Side-chain changes in an antibody Fv designed against ribosomal protein bS16

The target is bS16, a protein of the bacterial small ribosomal subunit. The site spans a helical surface, the neighbouring strands and nearby loops, and mixes charged side chains with small hydrophobic ones.

Target sequence: MVVIRLARGGAKKRPFFNIVAADSRNRRDGRFIERVGYYNPVASGAEKGLVVNTERLAYWEQNGAQLSPTVARLVKQAAKAAA

Starting design: VH: EVQLVESGGGLVQPGGSLRLSCAASGFIIRFYTMNWVRQAPGKGLEWVGEILSIFLFGTTHYAESVKGRFTISRDDSKNSLYLQMNSLKTEDTAVYYCARIIKLFFPSPYAKDLKDPWGQGTTVTVSS VL: DIVMTQTPLSLSVTPGQPASISCKSSQSLLNEHGINYLNWVLQKPGQSPQRLIYEASNRDSGVPDRFSGSGSGTDFTLKISRVEAEDVGVYYCMQIFRLITFGQGTKLEIK

Structure prediction before any mutation:
């Protein structure tokens, strides 16, 4: 089963998350199929804290993938910022 | 195979209204940003407006030339896009296309597999 | 609004010869991740527009390799290395950085 979830990246002091399509049996921060976005909780200034390729999300949802609750919330947050 | 088919064009008097339809097949329309683009006779392409995907809560944006007069909507049960045109002017005479126009925010190795289908267009004539 | 300026507006080419179309934007189309939000579309006679080039330089599937796009920021070029009869039509540059705007179009003809 494919899920869309956060995978930790970045350095110890600078948390950074990739938003990935992955097999649900894989470890959270392990192998994934595609990176569809990122979340930078420590973004500042002109940096975007949240970026999503929504058309790639569309491809995966159309093909049966499930968004984790956290990703669903972040996508909703991104929509508000884009408005 | 992805396809878009417009309908609902016709002859209408200035000040009148018309609703265009765009039926999508081969993809689920609510998951994508959809656009209306028009082409006046003998002229170039002009963007009319967009409706964003459900991931972006279906937010709409319009060109200044049509803002307040045109409304874009979607009917997910019919997999269809609509353009409601009110207070029509002779300057609105054009062929109207619906289009899916893909925009990525960062590079993807799958970008070339994302198609930008355009419909064949429907003609709107605004004339006395 | 981002203004797109295309030159030339008309181009008449002998088959087998190269063609070059310039597109300039009133502001940069380059985002923070290195994407140039510039597409090239072709409208063949009697047909709907179709995408040729996306993100300034990437050919769409099925587009012959004689088409190439280049440029970044505000200055973009579409080149056809050897023009063929099937290449006739109107070429538009199209920015998708903020909303959507088109260039005026370049009509390509065979002489």
């Amino acid at each position: 089963m494919v899920v869309i979830r956060l995978a930790r990246g970045g350095a110890k002091k600078r948390p950074f998350f990739n938003i990935v399509a992955a097999d649900s049996r894989n470890r959270r921060d392990g192998r994934f199929i595609e990176r569809v976005g990122y979340y930078n909780p420590v973004a500042s200034g002109a940096e975007k804290g949240l970026v999503v390729n929504t058309e790639r999300l569309a491809y995966w949802e159309q093909n049966g993938a499930q968004l984790s609750p956290t990703v669903a919330r972040l996508v909703k947050q991104a929509a508000k910022a884009a408005a | 195979e992805v396809q878009l088919v417009e309908s609902g064009g016709g002859l209408v008097q200035p000040g009148g209204s018309l609703r265009l339809s765009c039926a999508a097949s081969g993809f689920i329309i609510r998951f994508y940003t959809m656009n209306w683009v028009r082409q006046a006779p003998g002229k170039g392409l002009e963007w009319v407006g967009e409706i964003l995907s459900i991931f972006l809560f279906g937010t709409t944006h319009y060109a200044e030339s049509v803002k307040g007069r045109f409304t874009i909507s979607r009917d997910d049960s019919k997999n269809s896009l609509y353009l409601q045109m009110n207070s029509l002017k002779t300057e609105d005479t054009a062929v109207y296309y619906c289009a899916r126009i893909i925009k990525l925010f960062f590079p993807s190795p799958y970008a070339k597999d994302l198609k930008d289908p355009w419909g064949q267009g429907t003609t709107v004539t605004v004339s006395s | 609004d981002i203004v797109m300026t295309q030159t030339p507006l008309s181009l008449s080419v002998t088959p087998g010869q190269p063609a070059s179309i310039s597109c300039k934007s009133s502001q940069s189309l380059l985002n923070e991740h290195g994407i140039n939000y510039l597409n090239w579309v072709l409208q063949k006679p009697g047909q709907s527009p179709q995408r040729l080039i996306y993100e300034a330089s990437n050919r769409d599937s099925g587009v012959p390799d004689r088409f190439s796009g280049s440029g970044s920021g505000t200055d973009f070029t579409l080149k056809i290395s050897r023009v063929e009869a099937e290449d006739v039509g109107v070429y538009y540059c199209m920015q998708i950085f903020r909303l959507i705007t088109f260039g005026q179009g370049t009509k390509l003809e065979i002489k």

All structures are computed, and whether a change helps or hurts binding is a prediction that no measurement has checked. Binder residues are marked HC (heavy chain) or LC (light chain), and unmarked residues belong to the target. Numbering is sequential along each chain and follows no antibody scheme. Each trial is made from, and compared with, the best design so far, called the working design.

1. HC p.Tyr32Asn + p.Phe106Ile is predicted to bind worse than the starting design. Beforehand, HC Tyr32 in CDR-H1 rests against Glu55 and Ala58, while HC Phe106 in CDR-H3 covers Arg35, Val36, Gly37, Val51 and Asn53. The variant cannot be placed reliably on the target, so its contacts are unknown. Lost aromatic surface is a plausible cause, but neither change can be blamed alone.

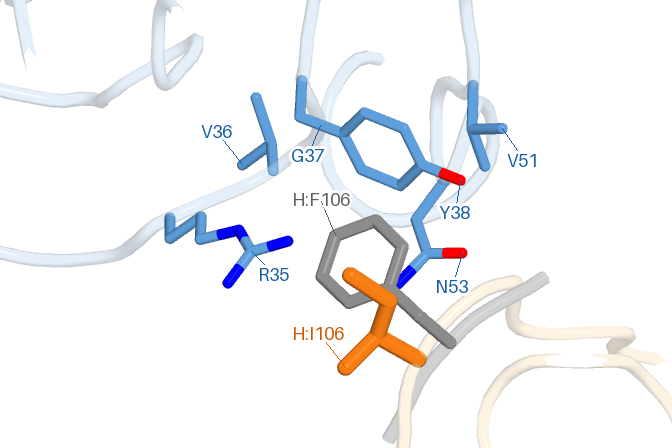
HC p.Phe106Ile, overlaid on the earlier design's pose near Arg35 to Tyr38, Val51 and Asn53, with the old side chain gray, the new one orange and target residues blue. In every panel, a dashed line is a polar contact in that particular model; a bond that most other predictions lack is treated as absent in the text.

2. HC p.Phe27Gly scores about level with the working design and is not kept. This CDR-H1 position only grazes Gln62 with or without its ring, which suggests that the ring adds little. Elsewhere, HC Tyr32 gains contact with Gln62 and HC Phe105 loses Val51.

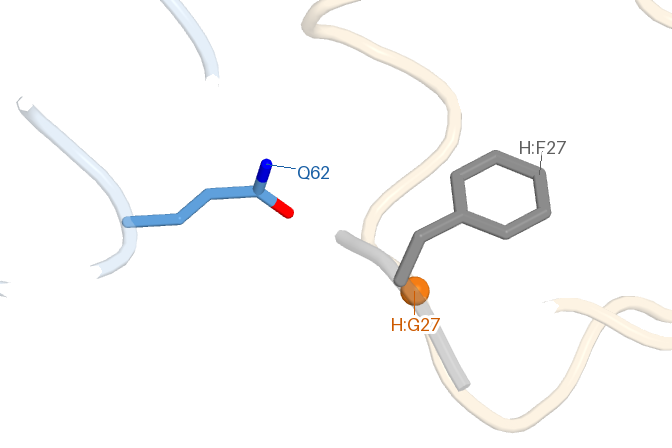
HC p.Phe27Gly beside target Gln62.

3. LC p.Glu32Asp is expected to make little difference and is set aside. The CDR-L1 glutamate forms a salt bridge with Lys48, whereas the shorter aspartate holds no lasting contact, and HC Leu104 now meets Arg56. The salt bridge appears dispensable.

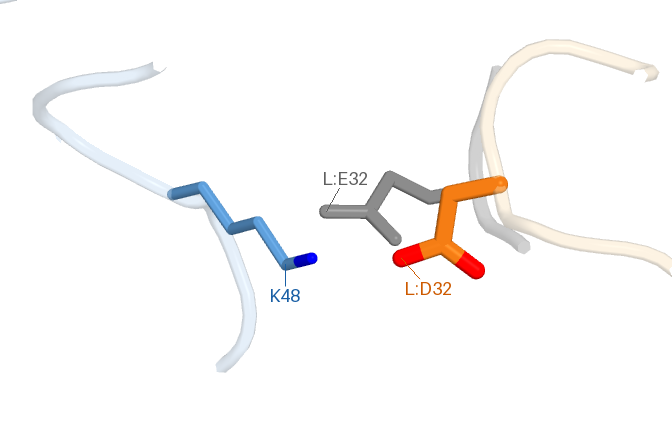
LC p.Glu32Asp with target Lys48.

4. HC p.Ser108Gly is expected to hurt binding. The serine only brushes Glu34, Asn53 and Arg56, and the variant's placement is uncertain, so contacts do not explain the loss. Glycine may make CDR-H3 too flexible to hold its shape.

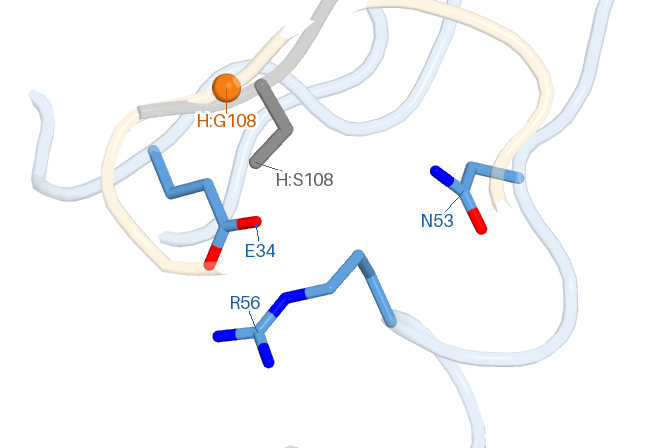
HC p.Ser108Gly near target Glu34, Asn53 and Arg56.

5. HC p.Ser53His + p.Phe57Trp leaves predicted binding about the same and is not kept. In CDR-H2, the histidine packs against and hydrogen-bonds to Thr54, which the serine hardly reaches. The tryptophan lies on Lys76 and Ala79, as the phenylalanine does, and HC Tyr32 loses Ala58. The effects may be small, or they may cancel.

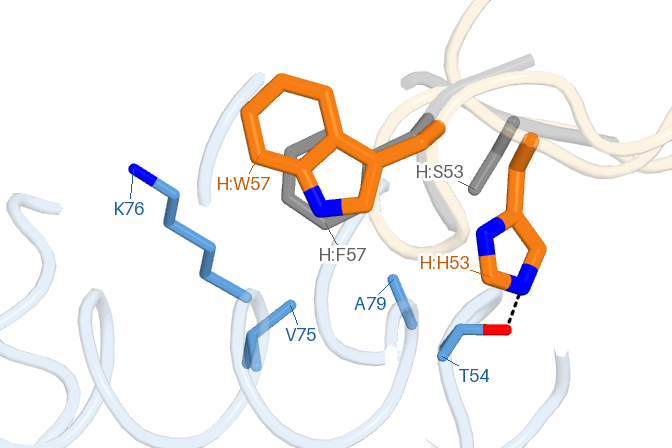
HC p.Ser53His + p.Phe57Trp with target Thr54, Val75, Lys76 and Ala79.

6. HC p.Phe57Gly is predicted to bind far better and replaces the start as the working design. The ring's packing against Lys76 and Ala79 gives way to glancing contact with Ala79 and Ala83. Meanwhile, HC Thr59 reaches Ala83, HC Tyr32 reaches Gln62, and HC Phe105 loses Val51. A bulky ring here may keep CDR-H2 from settling against the target, or glycine may permit a more suitable backbone turn.

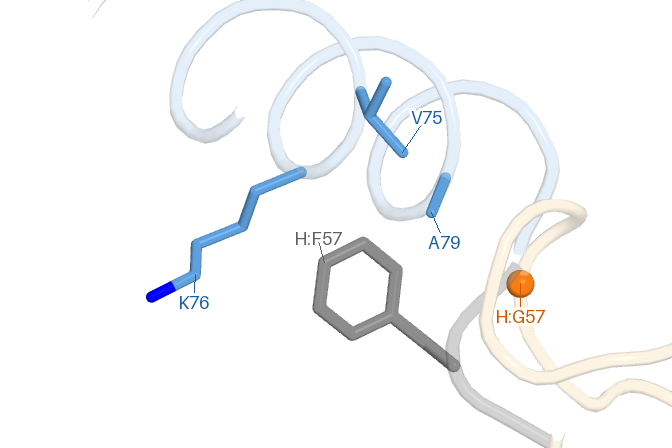
HC p.Phe57Gly beside target Val75, Lys76 and Ala79.

7. HC p.Ile102Tyr + p.Lys103Asn scores far below the working design. Tyrosine keeps the isoleucine's contact with Glu55, but the backbone hydrogen bond from HC Lys103 to Glu55 disappears. HC Phe105 regains Val51, without making up the loss. Either change could have shifted the CDR-H3 backbone.

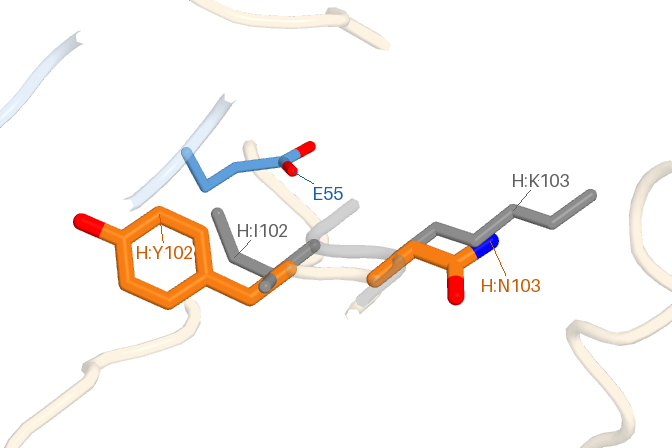
HC p.Ile102Tyr + p.Lys103Asn with target Glu55.

8. HC p.Phe55Tyr is expected to help greatly and is carried forward. This CDR-H2 ring stays against Thr54, Leu57, Ala58 and Val75 and adds a hydrogen bond to Glu61. The likely benefit is that the hydroxyl finds a carboxylate partner at the edge of a hydrophobic patch without sacrificing any packing.

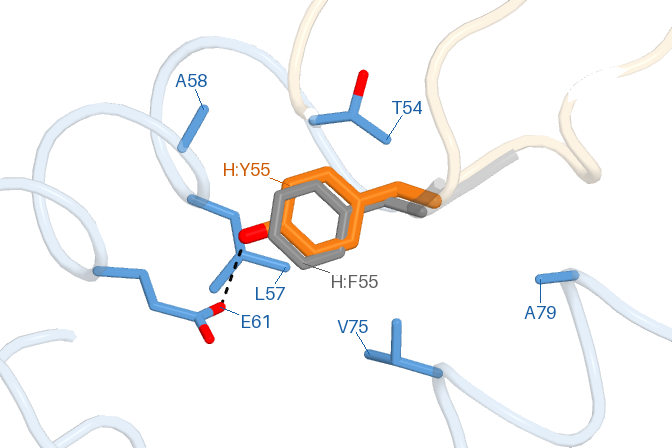
HC p.Phe55Tyr among target Thr54, Leu57, Ala58, Glu61 and Val75.

9. HC p.Phe106Tyr is predicted to bind far worse. The tyrosine retains the backbone hydrogen bond to Asn53 and adds bonds to the main chain of Arg35, Val36 and Gly37, but it loses the phenylalanine's contact with Val51. Accommodating the hydroxyl may draw the ring off its hydrophobic seat, and the new bonds may not repay the cost of stripping water from polar groups.

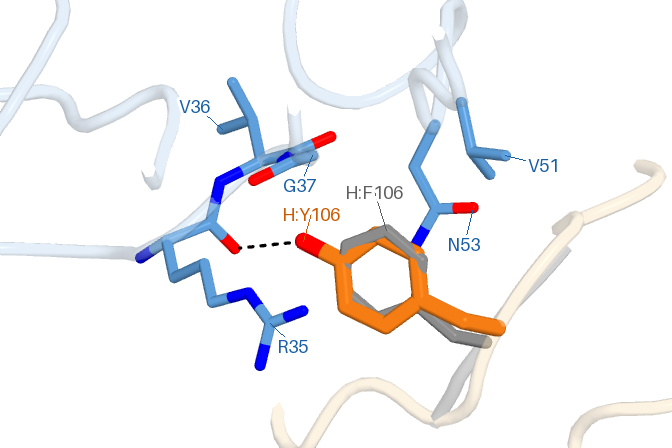
HC p.Phe106Tyr with target Arg35 to Gly37, Val51 and Asn53.

10. HC p.Ile102Glu scores below the working design. Both side chains lie against Glu55, but HC Leu114 loses its contact with Arg56. An acid beside an acid is probably a poorer match than the uncharged isoleucine.

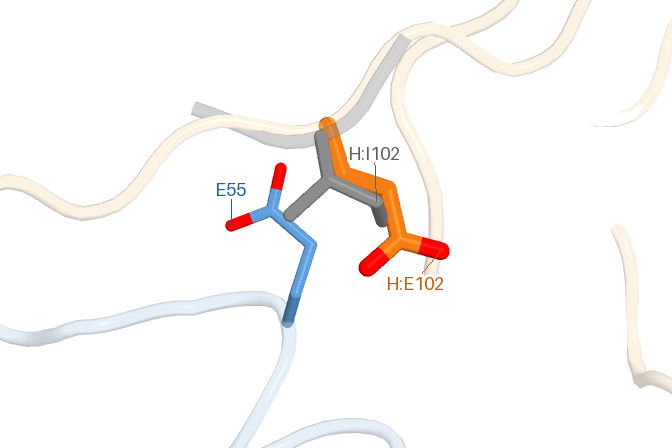
HC p.Ile102Glu beside target Glu55.

11. HC p.Phe31Leu + p.Phe105Glu is predicted to bind better, and both changes enter the working design. The leucine keeps Ala58 but gives up Glu61 and Gln62. The glutamate preserves the Val51 contact and the backbone hydrogen bond to Asn53 while adding a salt bridge with Lys48. Next to it, HC Leu104 gains Glu55. The charge pairing may contribute, but the trial does not separate the two changes.

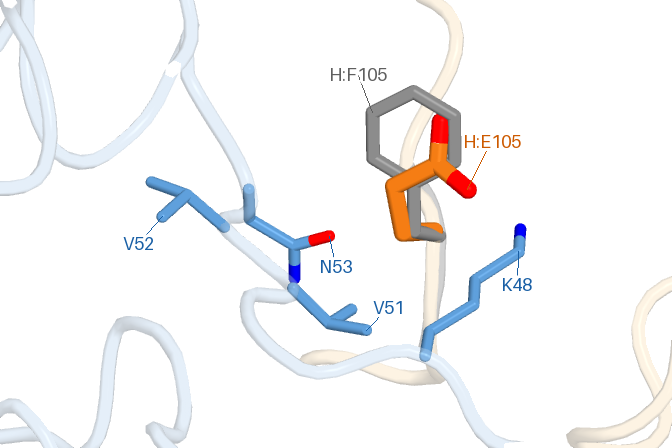
HC p.Phe105Glu with target Lys48, Val51, Val52 and Asn53.

12. HC p.Leu104Pro + p.Phe106Trp is expected to hurt. Proline keeps Glu55 but loses Asn53, and tryptophan reaches Tyr38 while giving up packing against Val51 and Asn53. HC Glu105 gains Val52 and HC Leu114 trades Arg56 for Glu55, but HC Lys103 loses its backbone bond to Glu55 and HC Thr59 leaves Ala83. This suggests a rearranged CDR-H3, which either the rigid proline or the larger ring could cause.

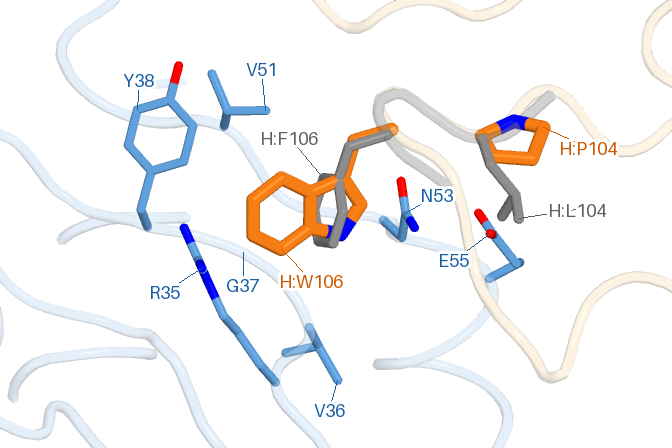
HC p.Leu104Pro + p.Phe106Trp near target Arg35 to Tyr38, Val51, Asn53 and Glu55.

13. HC p.Glu105Asn scores on a par with the working design, so the glutamate stays. Asparagine exchanges the Lys48 salt bridge for a hydrogen bond to the Val52 backbone, keeping the Val51 and Asn53 contacts. A negative charge therefore seems optional here.

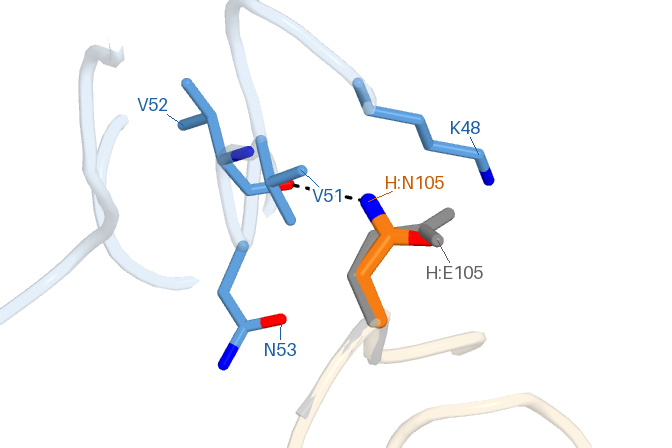
HC p.Glu105Asn with target Lys48 and Val51 to Asn53.

14. HC p.Tyr32Phe is expected neither to help nor to hurt, and the tyrosine is retained. The ring still lies along Glu55, Ala58 and Gln62, losing only the hydrogen bond to Gln62. That bond appears to add little, perhaps because water serves equally well as a partner.

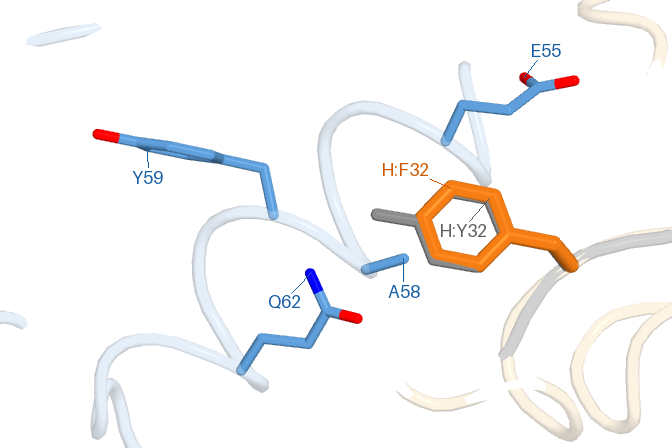
HC p.Tyr32Phe beside target Glu55, Ala58, Tyr59 and Gln62.

15. HC p.Tyr110Arg is predicted to bind about as well and is not adopted. Like tyrosine, arginine at this CDR-H3 position lies against Glu34 and Arg56. It adds a salt bridge with Glu34 and a hydrogen bond to the Ile33 backbone, but repulsion from nearby Arg56 may offset them.

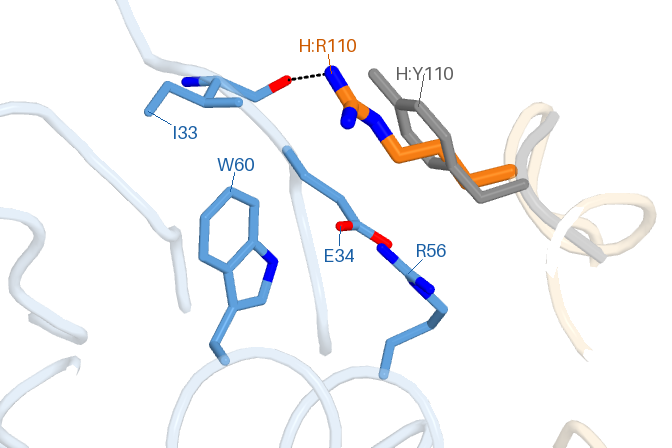
HC p.Tyr110Arg with target Ile33, Glu34, Arg56 and Trp60.

16. HC p.Tyr110Thr scores about the same as the working design, which stays unchanged. Threonine loses the packing against Glu34, keeps that against Arg56, and hydrogen-bonds to both. On this charged patch, polar contacts seem able to stand in for aromatic surface.

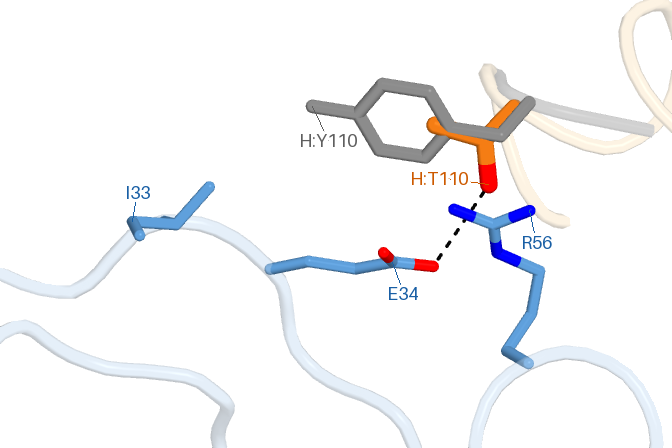
HC p.Tyr110Thr near target Ile33, Glu34 and Arg56.

The best design in the series is that of trial 11. It carries HC p.Phe31Leu + p.Phe55Tyr + p.Phe57Gly + p.Phe105Glu, has a confidently modelled interface, and is predicted to bind far better than the start.

Final design: VH: EVQLVESGGGLVQPGGSLRLSCAASGFIIRLYTMNWVRQAPGKGLEWVGEILSIYLGGTTHYAESVKGRFTISRDDSKNSLYLQMNSLKTEDTAVYYCARIIKLEFPSPYAKDLKDPWGQGTTVTVSS VL: DIVMTQTPLSLSVTPGQPASISCKSSQSLLNEHGINYLNWVLQKPGQSPQRLIYEASNRDSGVPDRFSGSGSGTDFTLKISRVEAEDVGVYYCMQIFRLITFGQGTKLEIK

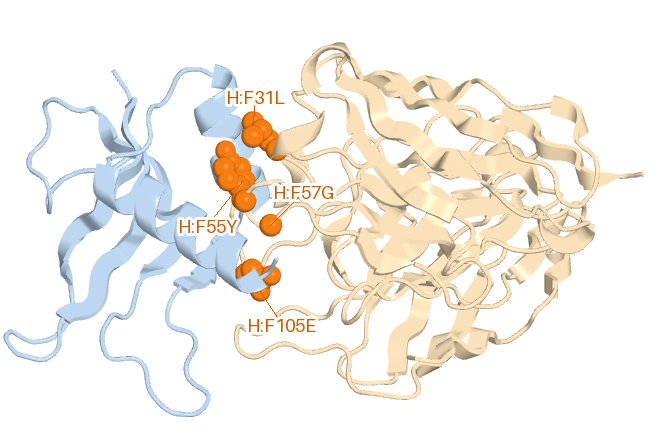
The final complex, with the target pale blue, the binder pale orange and side chains that differ from the start shown as orange spheres.

The predictions favor an interface carried mainly by the heavy chain, with LC His33 adding contacts to Tyr38 and Val51. On the helical surface they favor tyrosine at HC 55, which covers Leu57, Ala58 and Val75 while bonding to Glu61, and glycine in place of a large ring at HC 57. Either tyrosine or phenylalanine suits HC 32, whereas leucine at HC 31 is supported only together with a change at HC 105.

In CDR-H3, they favor phenylalanine at HC 106 against Val36, Gly37 and Val51, isoleucine at HC 102 beside Glu55, and intact backbone hydrogen bonds to Asn53 and Glu55. HC 105 accepts glutamate or asparagine, and HC 110 accepts tyrosine, arginine or threonine. The predictions argue against tyrosine at HC 106, glutamate at HC 102 and glycine at HC 108. Less certainly, since these come only in paired changes, they also disfavor asparagine at HC 32 or HC 103, tyrosine at HC 102, proline at HC 104, and isoleucine or tryptophan at HC 106. An added polar contact looks most useful where it leaves the existing hydrophobic packing in place.